Designing a minibinder for an acyl carrier protein

How does a binder cover a greasy patch that has charged groups at its edges? Nonpolar side chains gain from being buried together, while charges pay for leaving water unless they find a partner. That is the problem at this site on an acyl carrier protein from the PVC group of bacteria. All structures and binding effects described here are computed predictions, not measurements.

The target sequence is: MMTVRCRLQEVFRKVFDDPTLQLTDDLSMANFEDWDSVATVQLVLAAEAEFGVRFSMDEVAGIQSAPKFLALIEGCLS

The starting binder, 88 residues long, is: SNRRRRYNFEVLYSPDAALRMIELIEGLGFSIKELEEVRESAREFIKELTEALPNLSGEEAEETKEMIKNYKYLIEVAEEMIEEKRAQ

In silico complex, binder last:
């Protein structure tokens, strides 16, 4: 049984091609060099497919950290 | 190895992925530098898809051709956006 957090962790692992990546509360664009704007687009595409959601541009612009991304997804699923 | 793939998960292997990427880069207002990165990534992905295509048949080959077409369109959009930004 996979939580939303675990499913999002798999998304990050696939986008960054790092099967050991941990979706920690401090993971962000500011402290993870590989997480640039292009990666954000890839993360959004993968998350939309994984969770069956479609984020607005305002929502996407706010995705700067793992906690913000997770909160956004949880809000969409509620 | 040297074929590490940010594009090797299932969602990128769909015809709709490139079209959604177009919406995102337009909506987020990507800079020239960011658009150049998208363009280069798309070129690498098209190369991989093109190299794979001769080994595919039927529906899989047709989906791959559609993906190539849509990623080529993504490149065209990125190039147009770069030219527009340079003209300003």
């Amino acid at each position: 049984m996979m939580t939303v957090r675990c499913r999002l962790q798999e998304v990050f692992r696939k986008v960054f091609d790092d099967p050991t990546l941990q979706l920690t509360d401090d993971l962000s664009m500011a402290n993870f060099e590989d997480w640039d704007s292009v990666a954000t687009v890839q993360l959004v595409l993968a998350a939309e497919a994984e969770f069956g959601v479609r984020f607005s541009m305002d929502e996407v612009a706010g995705i700067q950290s793992a906690p913000k991304f997770l909160a956004l997804i949880e809000g969409c699923l509620s | 190895s040297n074929r590490r793939r940010r594009y090797n998960f299932e969602v990128l292997y769909s015809p709709d992925a490139a079209l959604r990427m177009i919406e995102l880069i337009e909506g987020l207002g990507f800079s020239i530098k960011e658009l150049e990165e998208v363009r280069e990534s798309a070129r690498e992905f098209i190369k991989e898809l093109t190299e794979a295509l001769p080994n595919l048949s039927g529906e899989e080959a047709e989906e791959t051709k559609e993906m190539i077409k849509n990623y080529k369109y993504l490149i065209e959009v990125a190039e147009e956006m770069i030219e527009e930004k340079r003209a300003q």

The target's helices expose Val41, Val44, Leu45, Met57 and Val60, with Asp36, Glu48 and Arg54 nearby. The binder meets this surface mainly with its first helix and the neighboring loops. Each trial makes one or two swaps in the best design so far, called the baseline, and is judged against it.

What happens with R20F and L28V, both in the binder's first helix? Arg20 lies against target Leu45 and the like-charged Arg54, forms a salt bridge with Glu48 and hydrogen bonds to the Phe55 backbone. Binder Leu28 rests on target Val60 and Ala61. The pair is far inferior by the score and is dropped. The binder can no longer be placed reliably, so its new contacts are unknown. Phenylalanine cannot make arginine's polar bonds and valine has less reach than leucine, so either swap could be responsible.

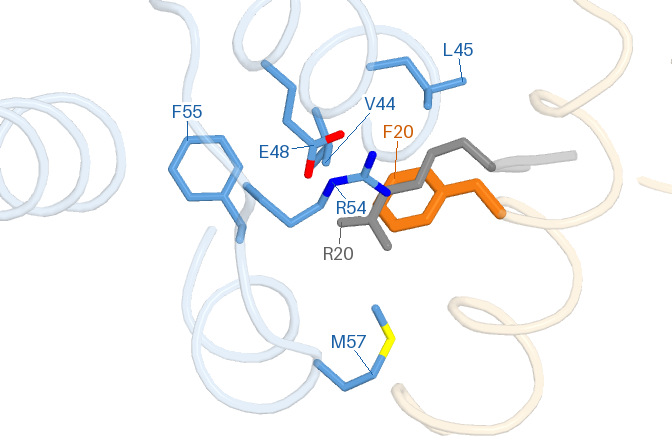
The R20F site, with the old side chain gray, the new one orange, and target residues including Leu45, Glu48, Arg54 and Phe55 blue. Each close-up shows one of several predicted models, with close polar atoms joined by dashes; only those that persist from model to model count as bonds in the text.

How does the binder respond to E23A with L49A? Glu23, in its first helix, makes a salt bridge with target Arg54, while Leu49, in its second, has no lasting target contact. The modelled interaction is about the same, and the baseline stays. Ala23 only grazes target Met57 and Ala49 stays clear, while binder Tyr7 and Leu28 pick up target Val38 and Met57, respectively. The salt bridge may be worth little, or the added packing may offset its loss.

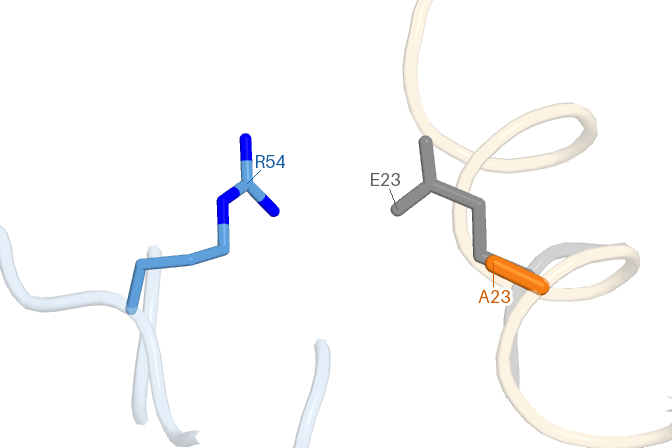
The binder's E23A swap beside target Arg54.

What do V11Q and A17L do together? Binder Val11, in the loop before the first helix, sits against target Leu45, Ala46 and Ala49, and Ala17, within that helix, just brushes Leu45. The modelled interaction gets weaker, so neither is kept. Gln11 only skims target Val15 and Ala46, Leu17 adds no firm contact, and binder Glu34 loses its hydrogen bond to target Ser37. A polar amide probably suits this nonpolar spot poorly, though the swaps are not tested apart.

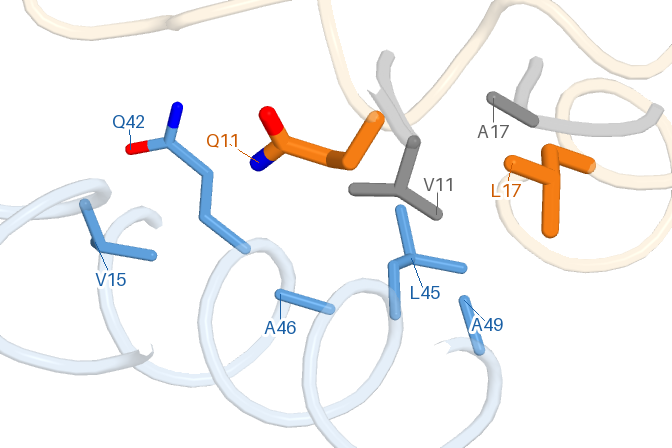
The V11Q and A17L swaps near target Val15, Leu45, Ala46 and Ala49.

What follows from Y7K with L28G? The binder's loop residue Tyr7 hydrogen bonds to target Gln42, and its Leu28 covers target Val60 and Ala61. This design is inferior by the score and is set aside. Lys7 lies against target Asp17 instead, and Gly28 makes no steady contact. Glycine removes nonpolar surface and tends to loosen helices, which may explain the decline, but the lost hydrogen bond could contribute.

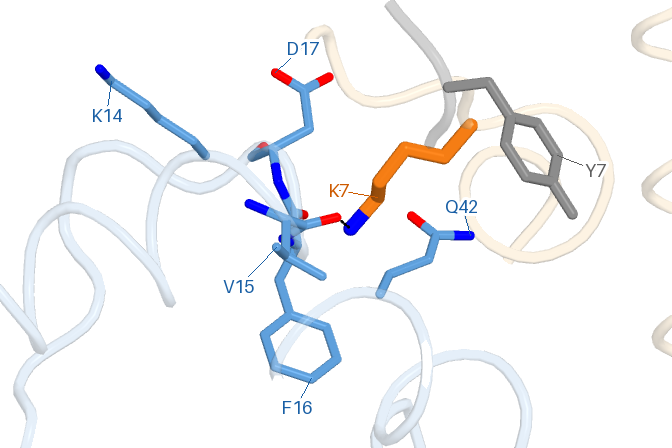
The Y7K swap near target Lys14, Asp17 and Gln42, with the old binder laid onto the new pose.

How does V11M fare alone? It replaces the binder valine that meets target Leu45, Ala46 and Ala49 with a longer, flexible side chain. By the score the result is level with the baseline, which stands. Met11 keeps only Ala46, while binder Leu24 gains contact with target Leu45. Packing may simply be redistributed with little net effect.

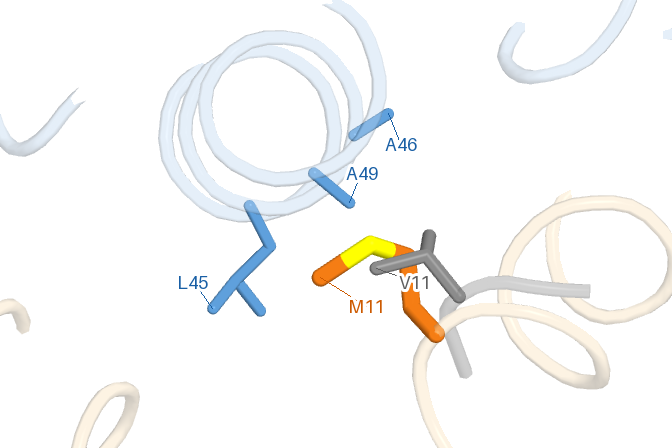
The V11M swap with target Leu45, Ala46 and Ala49.

What comes of L28M and F30E? Binder Leu28 contacts target Val60 and Ala61, and Phe30, in the following loop, leans on target Ser37 and Val41. A weaker modelled interaction results, and both are discarded. Met28 reaches target Thr40, Val41 and Val60, while Glu30 hydrogen bonds to Ser37 but leaves Val41. Trading an aromatic ring for a charge beside the greasy patch is a plausible cost, although methionine may share the blame.

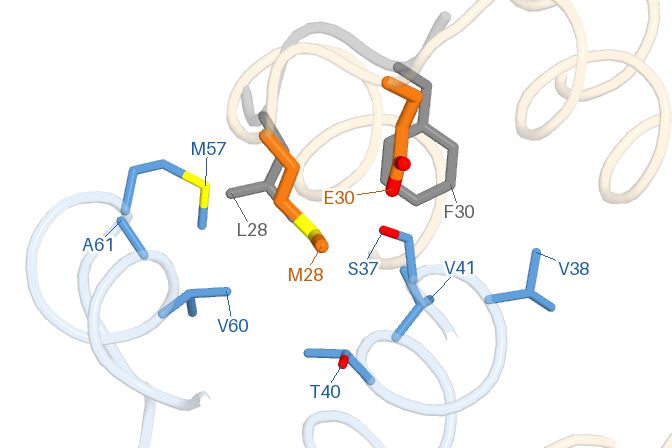
The L28M and F30E swaps among target Ser37, Thr40, Val41, Val60 and Ala61.

What is the effect of F45W with K65R? Neither Phe45, in the binder's second helix, nor Lys65, in its third, touches the target consistently. The design is superior by the score and becomes the baseline. Trp45 now rests against target Gln42, while Arg65 makes no stable contact. The larger ring probably spans a gap that phenylalanine leaves open, but the gain can be assigned only to the pair.

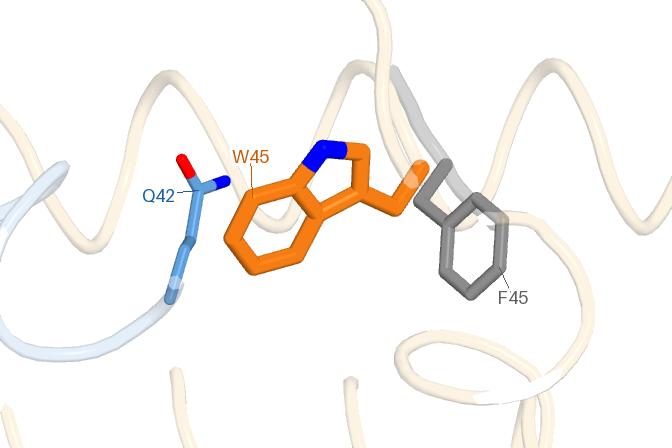
The binder's F45W swap next to target Gln42.

What does L28S do by itself? It puts a small polar residue where the binder's leucine meets target Val60 and Ala61. The modelled interaction gets much weaker, and leucine stays. Ser28 hardly reaches target Met57 and Val60. Binder Trp45 also loses target Gln42, and binder Glu37 replaces Glu34 as the hydrogen-bond partner of target Ser37. These shifts suggest that Leu28 both covers nonpolar surface and helps seat the binder.

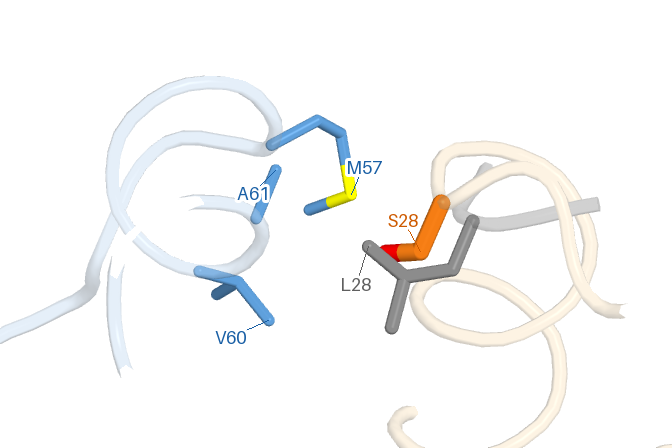
The L28S swap facing target Met57, Val60 and Ala61.

And what of G27M, one position earlier in the first helix? Binder Gly27 has only a glancing contact with target Met57. The swap proves inferior by the score and is not kept. Met27 does settle against Met57, but binder Leu28 loses target Ala61. The extra bulk may win its contact at its neighbor's expense.

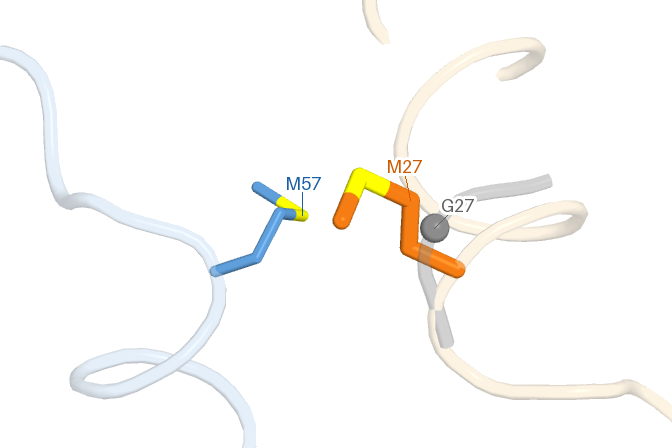
The G27M swap beside target Met57.

How does the interface take L24Y? Leu24, in the binder's first helix, nestles among target Val41, Val44, Met57 and Val60. By the score, tyrosine is far inferior, so the baseline holds. Tyr24 keeps those partners, adds target Leu45 and hydrogen bonds to Glu48. However, binder Arg20 loses its bond to the target's Phe55 backbone, and binder Val11 parts from Leu45. The large ring seems to disturb its surroundings, at a cost that its own new contacts do not repay.

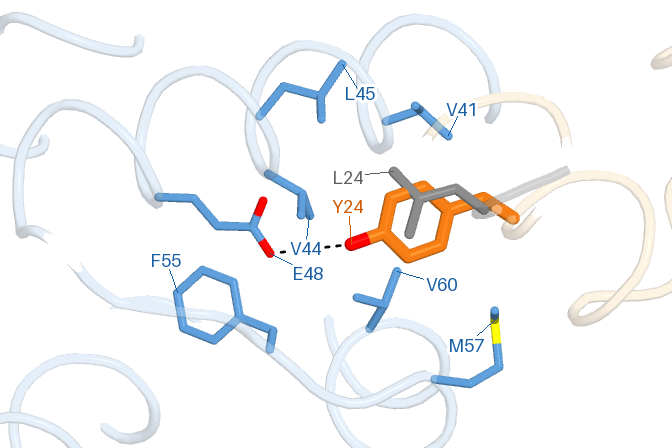
The L24Y swap amid target Val41, Val44, Leu45, Glu48, Phe55, Met57 and Val60.

What changes with N8K? Asn8, in the binder's opening loop, lies against target Lys14. The modelled interaction is essentially unchanged, and the swap is not carried forward. Lys8 contacts target Asp17 and forms a salt bridge with it. Such a pair may gain little if both charges are already well served by water.

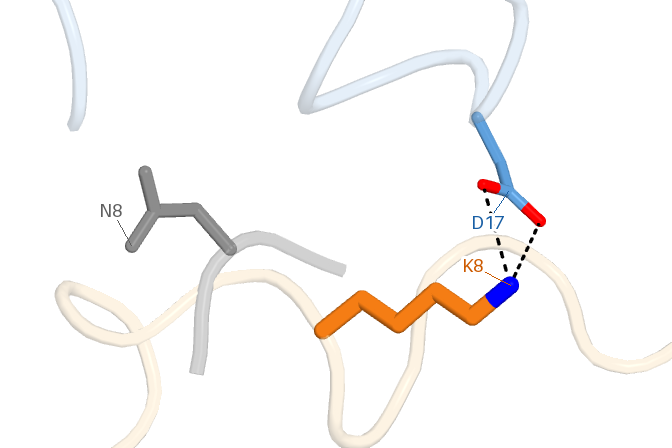
The N8K swap and target Asp17, with the old binder laid onto the new pose.

Where does S41T lead? Ser41, in the binder's second helix, only brushes target Val38. The score shows no real difference, leaving the baseline in place. Thr41 grazes target Val38 and Gln42, and binder Val11 loses target Leu45. An extra methyl group apparently buries too little here to matter.

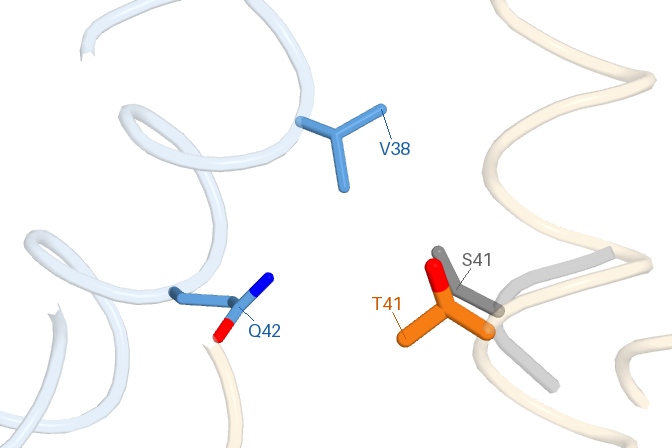
The binder's S41T swap near target Val38 and Gln42.

What does L24I bring? It keeps the size but moves the branch of the binder side chain that meets target Val41, Val44, Met57 and Val60. The modelled interaction gets stronger, and Ile24 joins the baseline. It retains Val41, Val44 and Met57, yet both it and binder Leu28 lose Val60, and binder Val11 loses target Leu45. The contacts do not explain the gain, though isoleucine's shape may fit with less strain.

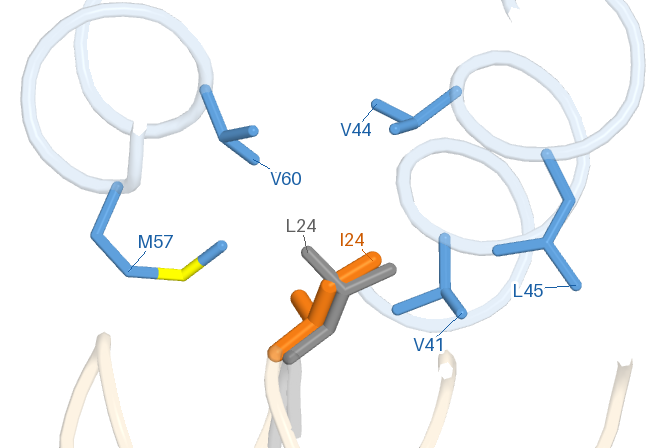
The L24I swap with target Val41, Val44, Leu45, Met57 and Val60.

What results from pairing A17F with L28S in the first helix? Binder Ala17 scarcely meets target Leu45, and Leu28 now rests on target Met57 and Ala61. The combination is far inferior by the score and is dropped. Phe17 makes firm contact with Leu45, but Ser28 only skims Met57 and Val60, and binder Ile24 loses target Val44. Given its earlier effect alone, L28S is the likely cause.

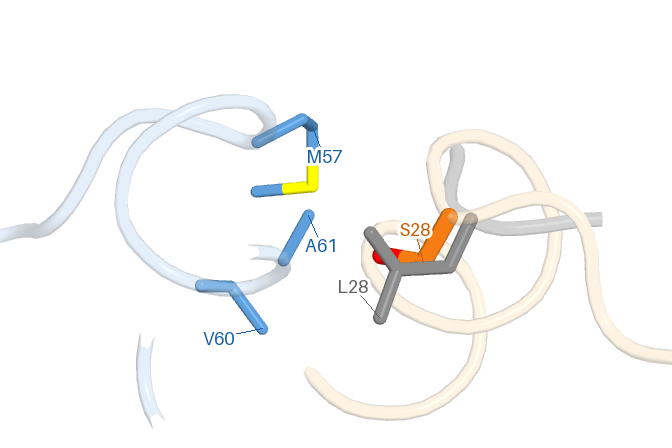
The L28S swap near target Met57, Val60 and Ala61.

How does V11L turn out? In the current baseline, the binder's loop residue Val11 lies against target Ala46. The modelled interaction becomes weaker, so valine is retained. Leu11 keeps Ala46 and adds target Lys14 and Val15, so lost contacts are not the reason. Since methionine is tolerated in an earlier baseline, shape or context may matter more than size.

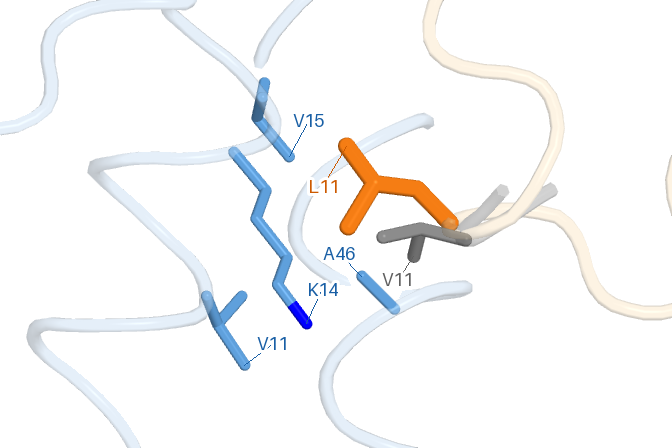
The binder's V11L swap beside the target's own Val11, Lys14, Val15 and Ala46.

What happens when M21F accompanies L28S? In the binder's first helix, Met21 covers target Val41 and Leu45, and Leu28 covers target Met57 and Ala61. The modelled interaction gets much weaker, and the baseline stands. Phe21 has the same partners as methionine, while Ser28 again makes only faint contact with Met57 and Val60. The missing leucine probably dominates, leaving the effect of M21F itself unknown.

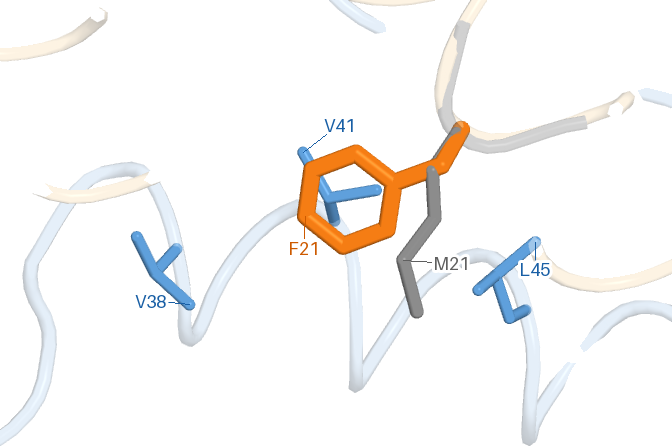
The M21F swap with target Val38, Val41 and Leu45.

The best design overall carries L24I, F45W and K65R. It is superior to the start by the score, and its interface is predicted with confidence.

Its sequence is: SNRRRRYNFEVLYSPDAALRMIEIIEGLGFSIKELEEVRESAREWIKELTEALPNLSGEEAEETREMIKNYKYLIEVAEEMIEEKRAQ

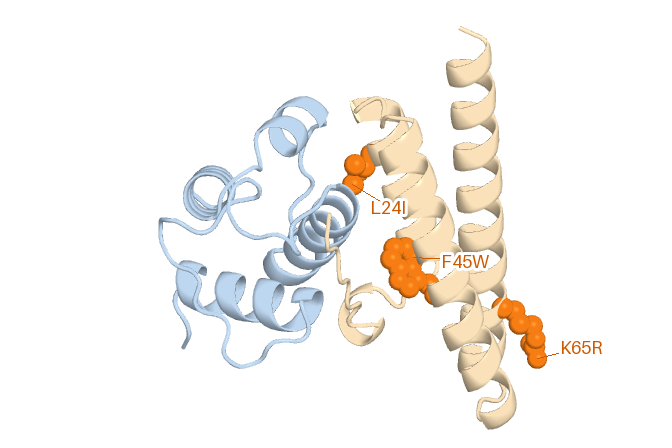
The whole final complex, with the target pale blue, the binder pale orange and the side chains that differ from the start as orange spheres.

What, then, does this target want? The predictions favor a nonpolar face made of binder Met21, Ile24, Leu28 and Phe30, laid over target Val41, Val44, Leu45, Met57 and Ala61. Position 24 does best with a compact branched side chain, isoleucine ahead of leucine and tyrosine far behind. Position 28 favors leucine: every design replacing it is inferior by the score, although only serine is tested alone.

Around that core, the favored models keep binder Arg20 bonded to target Glu48 and the Phe55 backbone, and binder Glu34 bonded to target Ser37. They place binder Trp45, introduced together with Arg65, against target Val38 and Gln42. At binder position 11, valine serves and methionine is tolerated, while leucine fares worse.

The predictions argue against small or polar residues at binder position 28, methionine's bulk at 27, a large polar ring at 24 and, less certainly, a charge at 30 or the loss of Arg20. Salt bridges from positions 8 and 23 appear to count for little. They favor a well-fitted nonpolar core over added contacts that displace existing ones.